# Side-chain swaps in a minibinder against spore coat protein Y

The target is spore coat protein Y from an unclassified Geomicrobium, and the sequence used may be just one domain of it. The binding site spans strands and loops that mix hydrophobic and charged side chains.

Target sequence: MKSFHCHSCSSCSKNTCSCVCETLKGIAKEQDRVQKSCGNGCYEKLLNPEPVYDTVPLILTTNMNRLLYALGDTREGESFITVFFRVDRVDGNCAVLELLRPFPELEIPAGMADVPLNQVVRNNDLLLVRTGQCTIVDCECLCTLKCLDPSFVE

Starting minibinder, 78 residues: SKERRMRRDARELIYYYLDEFVRLKREGASWDELRDLAQRARKGFERFPSELVEEIFREESGPEIEEFARLLERVRNE

Structure prediction before any mutation:
């Protein structure tokens, strides 16, 4: 027997961005846990050989399958465009995302068209570098989240 | 042009690792830590033509980048 009462309070907060937002919170918490560990504790490696990565690189979409893009600053005062992010934190409905810079630079059409990133990830050594530059997005505007291999991040 | 962008990217990756090298040296990092950084840097530079990377190192001057270049050579010869 399915209970009608469970519907009234929980699952129907009805915002497609809410599951992405909760996932971002979880990723941020796990990234923080890794940074607080004393190095890469030998005990954890022995019992549970988890990767020693501190960053889960993300690709996000906003409405209707549009990739989230951000502009960052290069060292020499030019701009780069990225679709790769690390969550820094989530404060209420605000997600603070760090821009990850790809090397070599990806070609992303100016018209915000979909990029065949699966082929790039599958066929290239993608290197992502933390930039320390952040953008703030409204969690409720995020529709999908894809986690990439943490080994891409330096 | 694509060549200009590639050169820019290579310079920025070099300086990313140089900044890490300077930080590690200031913090008194062990040889193992410096060797690990150098090995990761060399792997990262494989995305670019080796001649381009060498040219950038020749153009740049300063005691830290020269020391970093020596570290990279030492690690390559091991």
């Amino acid at each position: 027997m399915k209970s009608f009462h469970c519907h009234s309070c929980s699952s129907c907060s009805k915002n497609t961005c809410s599951c992405v937002c909760e996932t971002l919170k979880g990723i941020a918490k796990e990234q923080d846990r890794v940074q607080k560990s004393c190095g890469n504790g030998c005990y954890e490696k022995l019992l549970n050989p988890e990767p020693v990565y501190d960053t889960v690189p993300l690709i996000l979409t906003t409405n209707m399958n549009r990739l989230l893009y951000a502009l960052g600053d290069t060292r020499e005062g030019e701009s780069f465009i990225t679709v790769f992010f690390r969550v820094d934190r989530v404060d209420g409905n605000c997600a603070v995302l760090e821009l990850l810079r790809p090397f070599p630079e990806l070609e992303i059409p100016a018209g915000m068209a979909d990029v065949p990133l699966n082929q790039v990830v599958r066929n290239n050594d993608l290197l992502l570098v933390r930039t320390g530059q952040c953008t703030i997005v409204d969690c409720e505007c995020l529709c999908t989240l894809k986690c990439l291999d943490p080994s891409f991040v330096e | 042009s694509k060549e200009r962008r590639m050169r820019r990217d290579a310079r920025e990756l070099i300086y990313y690792y140089l900044d890490e090298f300077v930080r590690l040296k200031r913090e008194g990092a062990s040889w193992d830590e410096l060797r690990d950084l150098a090995q990761r840097a060399r792997k990262g530079f494989e995305r670019f033509p080796s001649e381009l990377v060498e040219e950038i190192f020749r153009e740049e001057s300063g005691p830290e980048i020269e020391e970093f270049a020596r570290l990279l050579e030492r690690v390559r010869n091991e």

The target's Phe103, Leu127 and Val129 offer nonpolar surface, Arg75 and Arg101 carry positive charge, and Glu76, Glu78, Glu105 and Glu154 carry negative charge. The binder faces them with its first two helices.

All structures and binding outcomes here are computed, not measured. Each mutant is made from, and compared with, the best design so far, called the baseline.

## K2S + D9Y + E12I + D19S

These swaps remove charges from binder helix 1. Lys2 forms a salt bridge with target Glu107, Asp9 and Glu12 with target Arg101, and Asp19 with target Arg75.

The mutant comes out far behind in the prediction and cannot be placed reliably on the target. Lost charge pairing is a likely cause, though no single swap can be blamed.

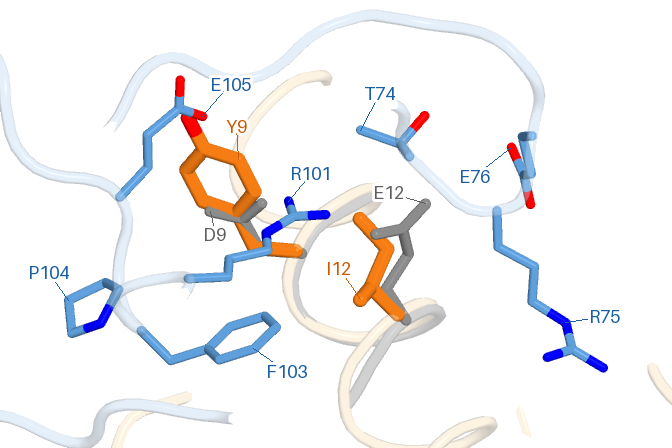
D9Y and E12I laid onto the earlier pose, with old side chains gray, new ones orange, and target residues, including Arg75, Arg101 and Phe103, blue. These views use one predicted model apiece and draw its polar contacts as dashes; the discussion ignores those that don't recur across predictions.

## E12Q

Besides pairing with Arg101, binder Glu12 hydrogen-bonds to target Thr74 and the backbone of Arg75 and Glu76. Glutamine keeps its shape without the charge.

The swap is predicted to impair binding. Gln12 instead lies against target Phe103 and Glu105, hydrogen-bonding to the latter, while binder Lys2 loses target Glu107 and binder Arg47 stops packing against Phe103. The negative charge probably holds this side chain in place.

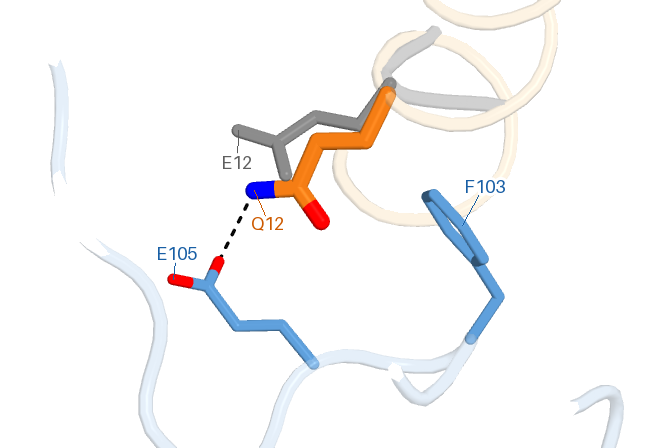
E12Q near target Phe103 and Glu105, with the old binder laid onto the new pose.

## R8E + E12K + Y15I + R40F

In the binder, Arg8 pairs with target Glu78 and Glu105, Glu12 with Arg101, and Arg40 of helix 2 with Glu154. Tyr15 rests against target Arg75.

The predicted loss is large, and no dependable pose emerges. Reversing the charges at positions 8 and 12 plausibly turns attraction into repulsion, but the other swaps may contribute.

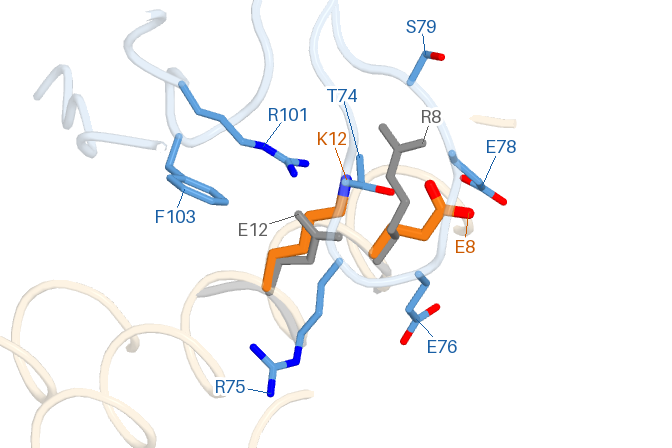
E12K and R8E laid onto the earlier pose, near target Glu76, Glu78 and Arg101.

## E12W

Tryptophan replaces binder Glu12 amid its polar contacts with target Thr74, Arg75, Glu76 and Arg101.

This is predicted to be strongly deleterious, leaving the binder's placement uncertain. Both glutamine and tryptophan remove the charge, so the larger penalty here suggests that a bulky ring also fits poorly.

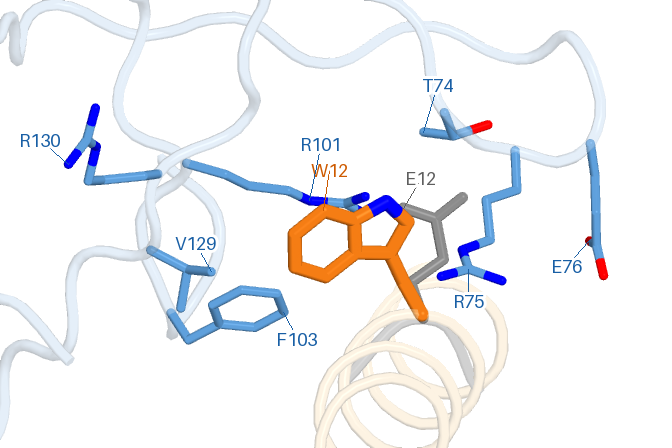
E12W with target residues including Arg75, Arg101, Phe103 and Val129.

## D19Y

Binder Asp19, farther along helix 1, forms a salt bridge with target Arg75. With tyrosine there, the mutant comes out behind in the prediction.

Tyr19 does lie against Arg75. Aromatic rings often associate well with arginine, but here that seems a poor trade for an opposite charge.

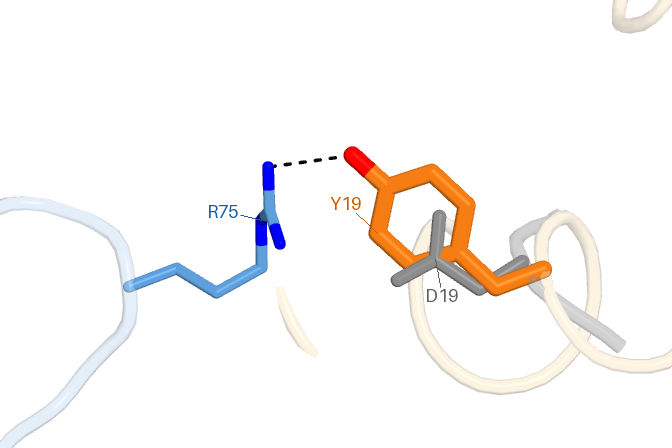
D19Y beside target Arg75.

## R40M + G44A + R47N + F48M

These swaps lie in binder helix 2 and the following loop. Arg40 pairs with target Glu154, while Arg47 packs against target Phe103, Asp125 and Leu127 and hydrogen-bonds to the backbone of the first two. Gly44 only grazes Leu127, as Phe48 does Phe103.

A large predicted loss follows, with no clear binding arrangement. Removing the arginines may matter most, given their contacts, but this mutant cannot separate the effects.

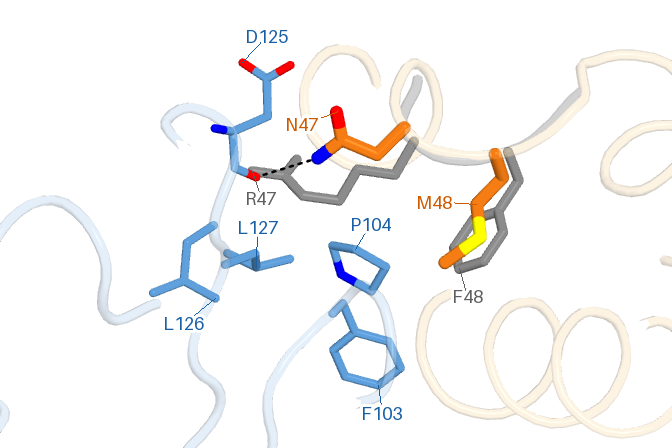
R47N and F48M near target Phe103, Pro104, Asp125 and Leu127.

## R5K + R8A + E12Y + D19E

Binder Arg5 brushes target Glu105. Arg8 forms salt bridges with target Glu78 and Glu105, Glu12 with Arg101, and Asp19 with Arg75.

Together the swaps are predicted to impair binding severely, and the pose is unresolved. R5K and D19E preserve charge, making R8A and E12Y the likelier culprits.

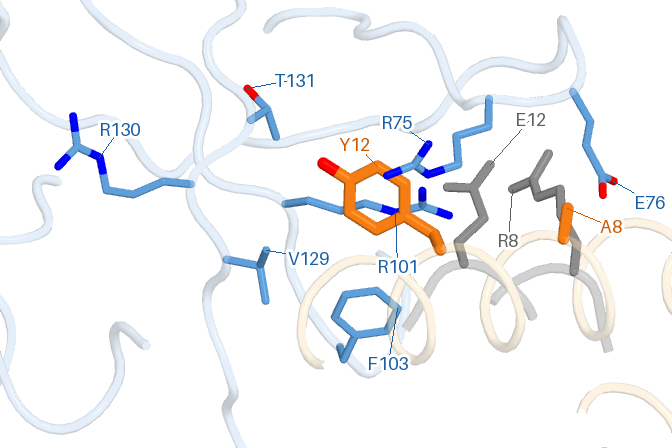
E12Y and R8A with target residues including Arg75, Glu76 and Arg101.

## D32Q

Binder Asp32, in helix 2, has no lasting contact with the target. Changing it to glutamine is predicted to be neutral, and the swap is not kept.

Gln32 makes no lasting contact either. The salt bridge from binder Lys2 to target Glu107 disappears, which suggests that it contributes little.

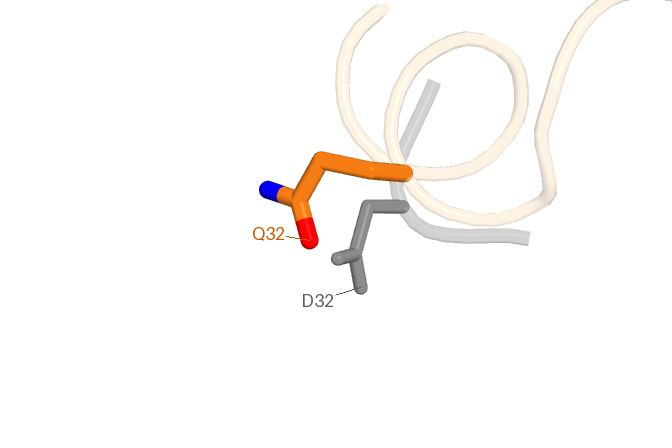
D32Q, with no target residue close enough to draw.

## R5W + R8Q + E12Q + R47A

Binder Arg5 skims target Glu105, Arg8 pairs with Glu78 and Glu105, and Glu12 pairs with Arg101. On helix 2, Arg47 reaches the backbone of target Phe103 and Asp125.

The prediction puts this mutant far behind, without a trustworthy pose. It fares worse than E12Q alone, so at least one of the arginine swaps probably adds to the damage.

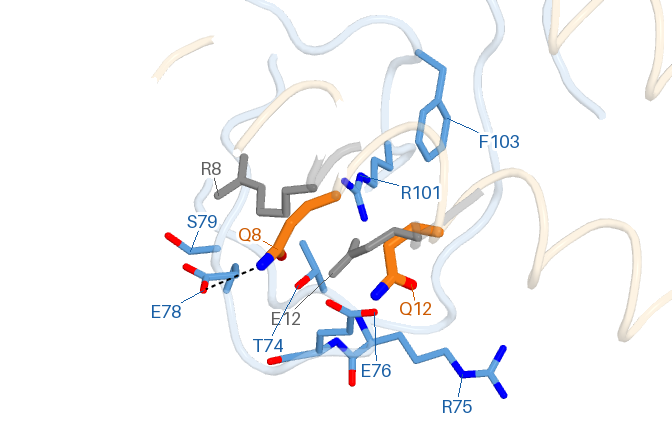
E12Q and R8Q near target Thr74, Glu78 and Arg101.

## K2R + R5K + E12I + R47E

Binder Lys2, paired with target Glu107, and Arg5, near target Glu105, both stay positive. Glu12, the partner of target Arg101, becomes hydrophobic, and Arg47, lying against target Asp125, becomes acidic.

The combination is predicted to be highly deleterious, and the binder finds no convincing position. Isoleucine cannot pair with Arg101, and Asp125 may repel the new Glu47.

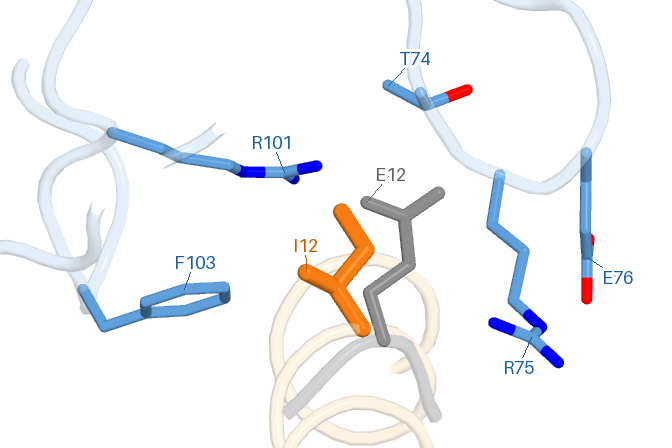
E12I laid onto the earlier pose, near target Thr74, Arg75 and Arg101.

## G44V

Binder Gly44, in helix 2, only just reaches target Leu127. Adding valine's branched side chain brings a predicted loss.

Val44 packs against target Leu127 and Glu154, but helix 1 gives up contacts: Lys2 with target Glu107, Asp9 with the Glu105 backbone, and Glu12's packing against Thr74. The added bulk may shift the binder, so that a local gain costs more elsewhere.

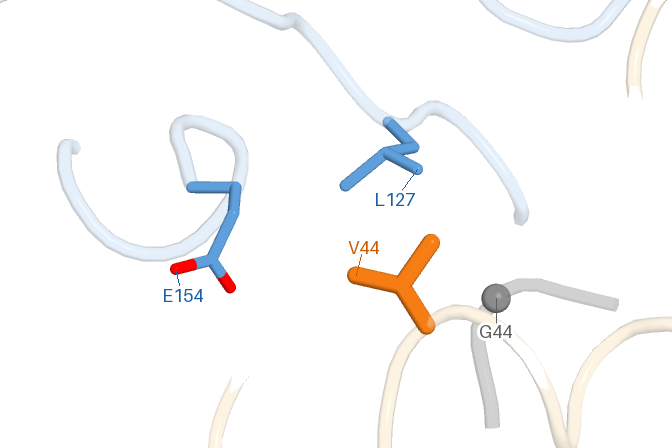
G44V beside target Leu127 and Glu154.

## L13A

Binder Leu13, in helix 1, nestles against target Phe103 and Leu127. Alanine trims it to a methyl group.

The mutant falls far behind in the prediction, with no reliable placement. Leucine probably provides a hydrophobic anchor that the surrounding salt bridges cannot replace.

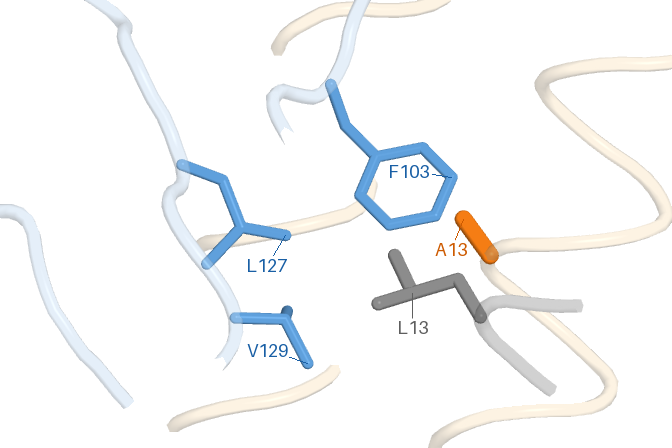
L13A with target Phe103, Leu127 and Val129.

## R5L + D9N + L13A + Y17W

On the binder, Arg5 lightly touches target Glu105, Asp9 pairs with Arg101, Leu13 meets Phe103 and Leu127, and Tyr17 hydrogen-bonds to Glu154.

These swaps are predicted to impair binding greatly, and the complex is poorly defined. Since L13A alone causes a large loss, little can be inferred about the other three.

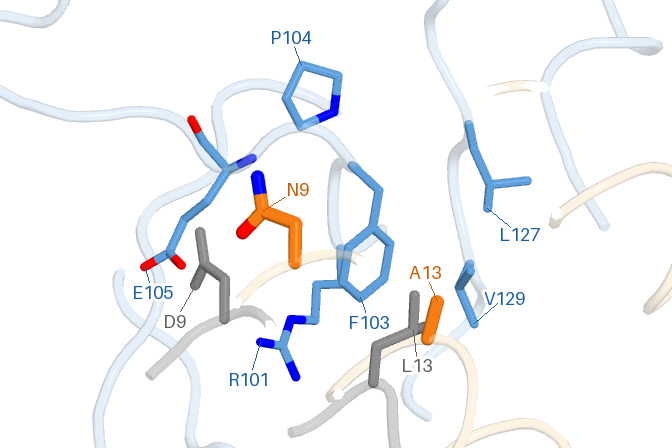
D9N and L13A near target Arg101, Phe103, Glu105 and Leu127.

## F48Y

Binder Phe48, in the loop after helix 2, makes glancing contact with target Phe103. Tyrosine adds a hydroxyl to its ring.

The swap is predicted to be beneficial, and this mutant becomes the baseline. Tyr48 lightly touches target Phe103 and Pro104. Elsewhere, binder Asp9 gains packing against target Glu105, Glu12 sits near the like-charged Glu76, and Lys2 loses Glu107. These contacts do not clearly explain the gain.

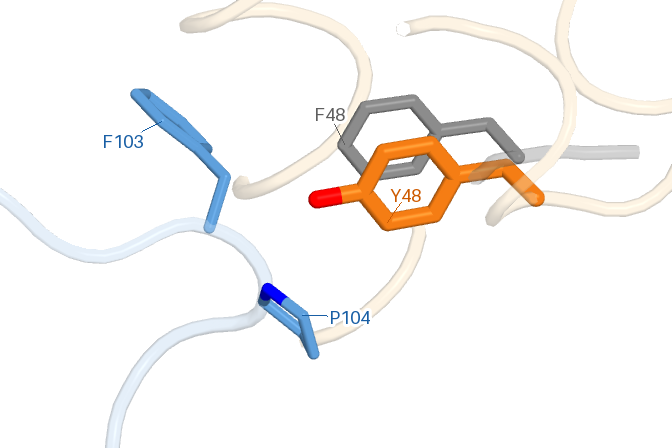
F48Y beside target Phe103 and Pro104.

## E27Q

Binder Glu27, late in helix 1, has no persistent target partner. The glutamine mutant comes out about level in the prediction, so the baseline still carries F48Y alone.

Gln27 also lacks a partner, which probably explains why removing the charge matters so little.

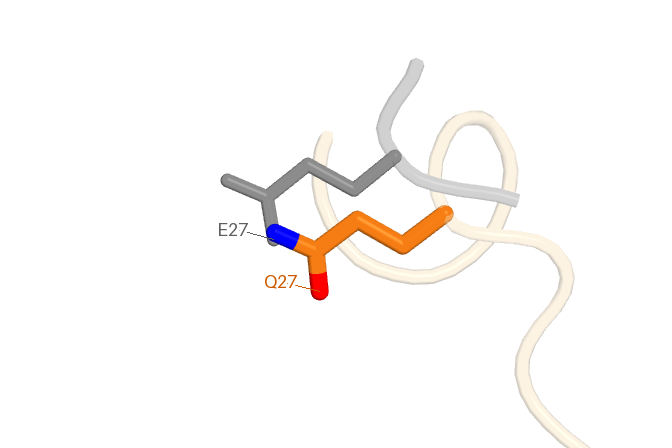
E27Q, with no target residue near enough to show.

## R40H

Binder Arg40 forms a salt bridge from helix 2 to target Glu154. Histidine is shorter and usually uncharged.

The result is a predicted loss. His40 still hydrogen-bonds to Glu154 and packs against it, while binder Glu12 stops packing against target Thr74. A hydrogen bond apparently does not make up for the charge pair.

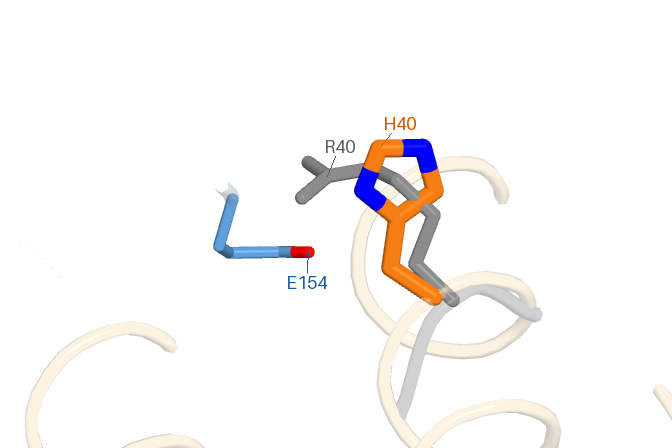
R40H beside target Glu154.

## E12D + Y16H + E20K + E46G

In the baseline, binder Glu12 pairs with target Arg101, hydrogen-bonds to the Arg75 backbone and sits close to the acidic Glu76. Binder Tyr16 rests against target Val129 and Glu154. Glu20 in helix 1 and Glu46 in helix 2 have no stable target contacts.

This mutant comes out ahead in the prediction, and all four swaps join F48Y in the baseline. Asp12 keeps the Arg101 salt bridge and packing against Arg75, Arg101 and Phe103, but gives up the backbone bond and its closeness to Thr74 and Glu76. His16 stays against Val129, and both His16 and Lys20 hydrogen-bond to the Glu154 backbone.

Binder Arg47 now packs against target Pro104 and Asp125 instead of Phe103, Tyr48 settles against Pro104, and Asp9 loses its packing against Glu105. Less repulsion from Glu76 and the new bonds to Glu154 could both help, but no swap is tested alone.

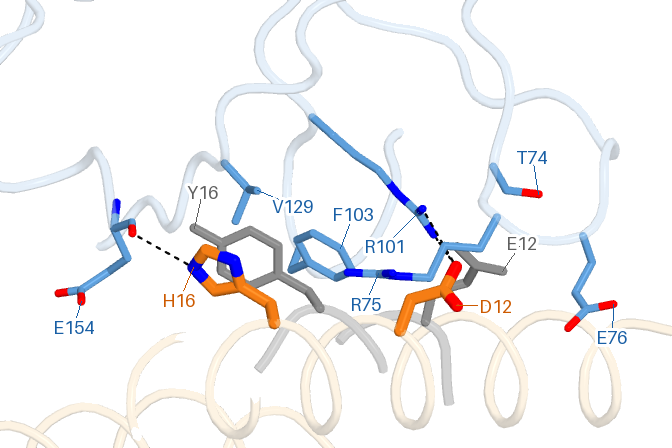
E12D and Y16H with target residues including Glu76, Arg101, Val129 and Glu154.

## Y17R

Binder Tyr17, in helix 1, both packs against and hydrogen-bonds to target Glu154. Arginine in its place is predicted to impair binding, so tyrosine stays.

Arg17 forms a salt bridge with Glu154 but lacks the ring's packing. With binder Lys20 and Arg40 already nearby, another positive charge may add little.

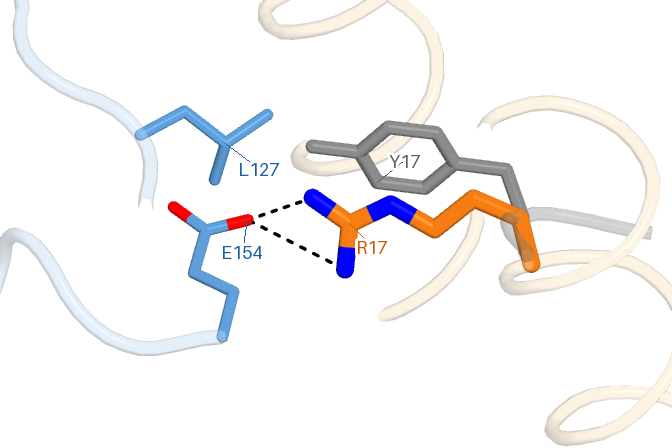
Y17R near target Leu127 and Glu154.

## The final design

The best design carries E12D + Y16H + E20K + E46G + F48Y. It comes out far ahead of the start in the prediction, with a confidently modelled interface.

Final sequence: SKERRMRRDARDLIYHYLDKFVRLKREGASWDELRDLAQRARKGFGRYPSELVEEIFREESGPEIEEFARLLERVRNE

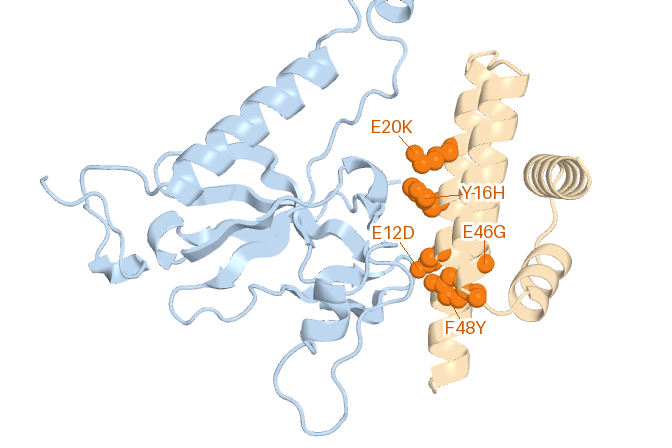
The whole final complex, with the target pale blue, the binder pale orange and side chains that differ from the start as orange spheres.

## What this target wants from a binder

The predictions favor a hydrophobic anchor surrounded by matched charges. Single swaps support leucine at binder position 13 against target Phe103 and Leu127, an acid at 12 facing Arg101, aspartate at 19 facing Arg75, and tyrosine at 17 and arginine at 40 facing Glu154. They also favor tyrosine over phenylalanine at 48, near target Pro104.

The binder's Asp12, His16, Lys20 and Gly46 are favored as a group. Its Arg8, Asp9 and Arg47 look worth keeping for their contacts, although they are only ever changed alongside other residues.

The predictions argue against removing the charge at 12, especially with a bulky ring, shrinking 13 to alanine, or filling 44 with valine. A new contact is not enough in itself: Tyr19, Val44, His40 and Arg17 each make one, yet each is predicted to weaken binding.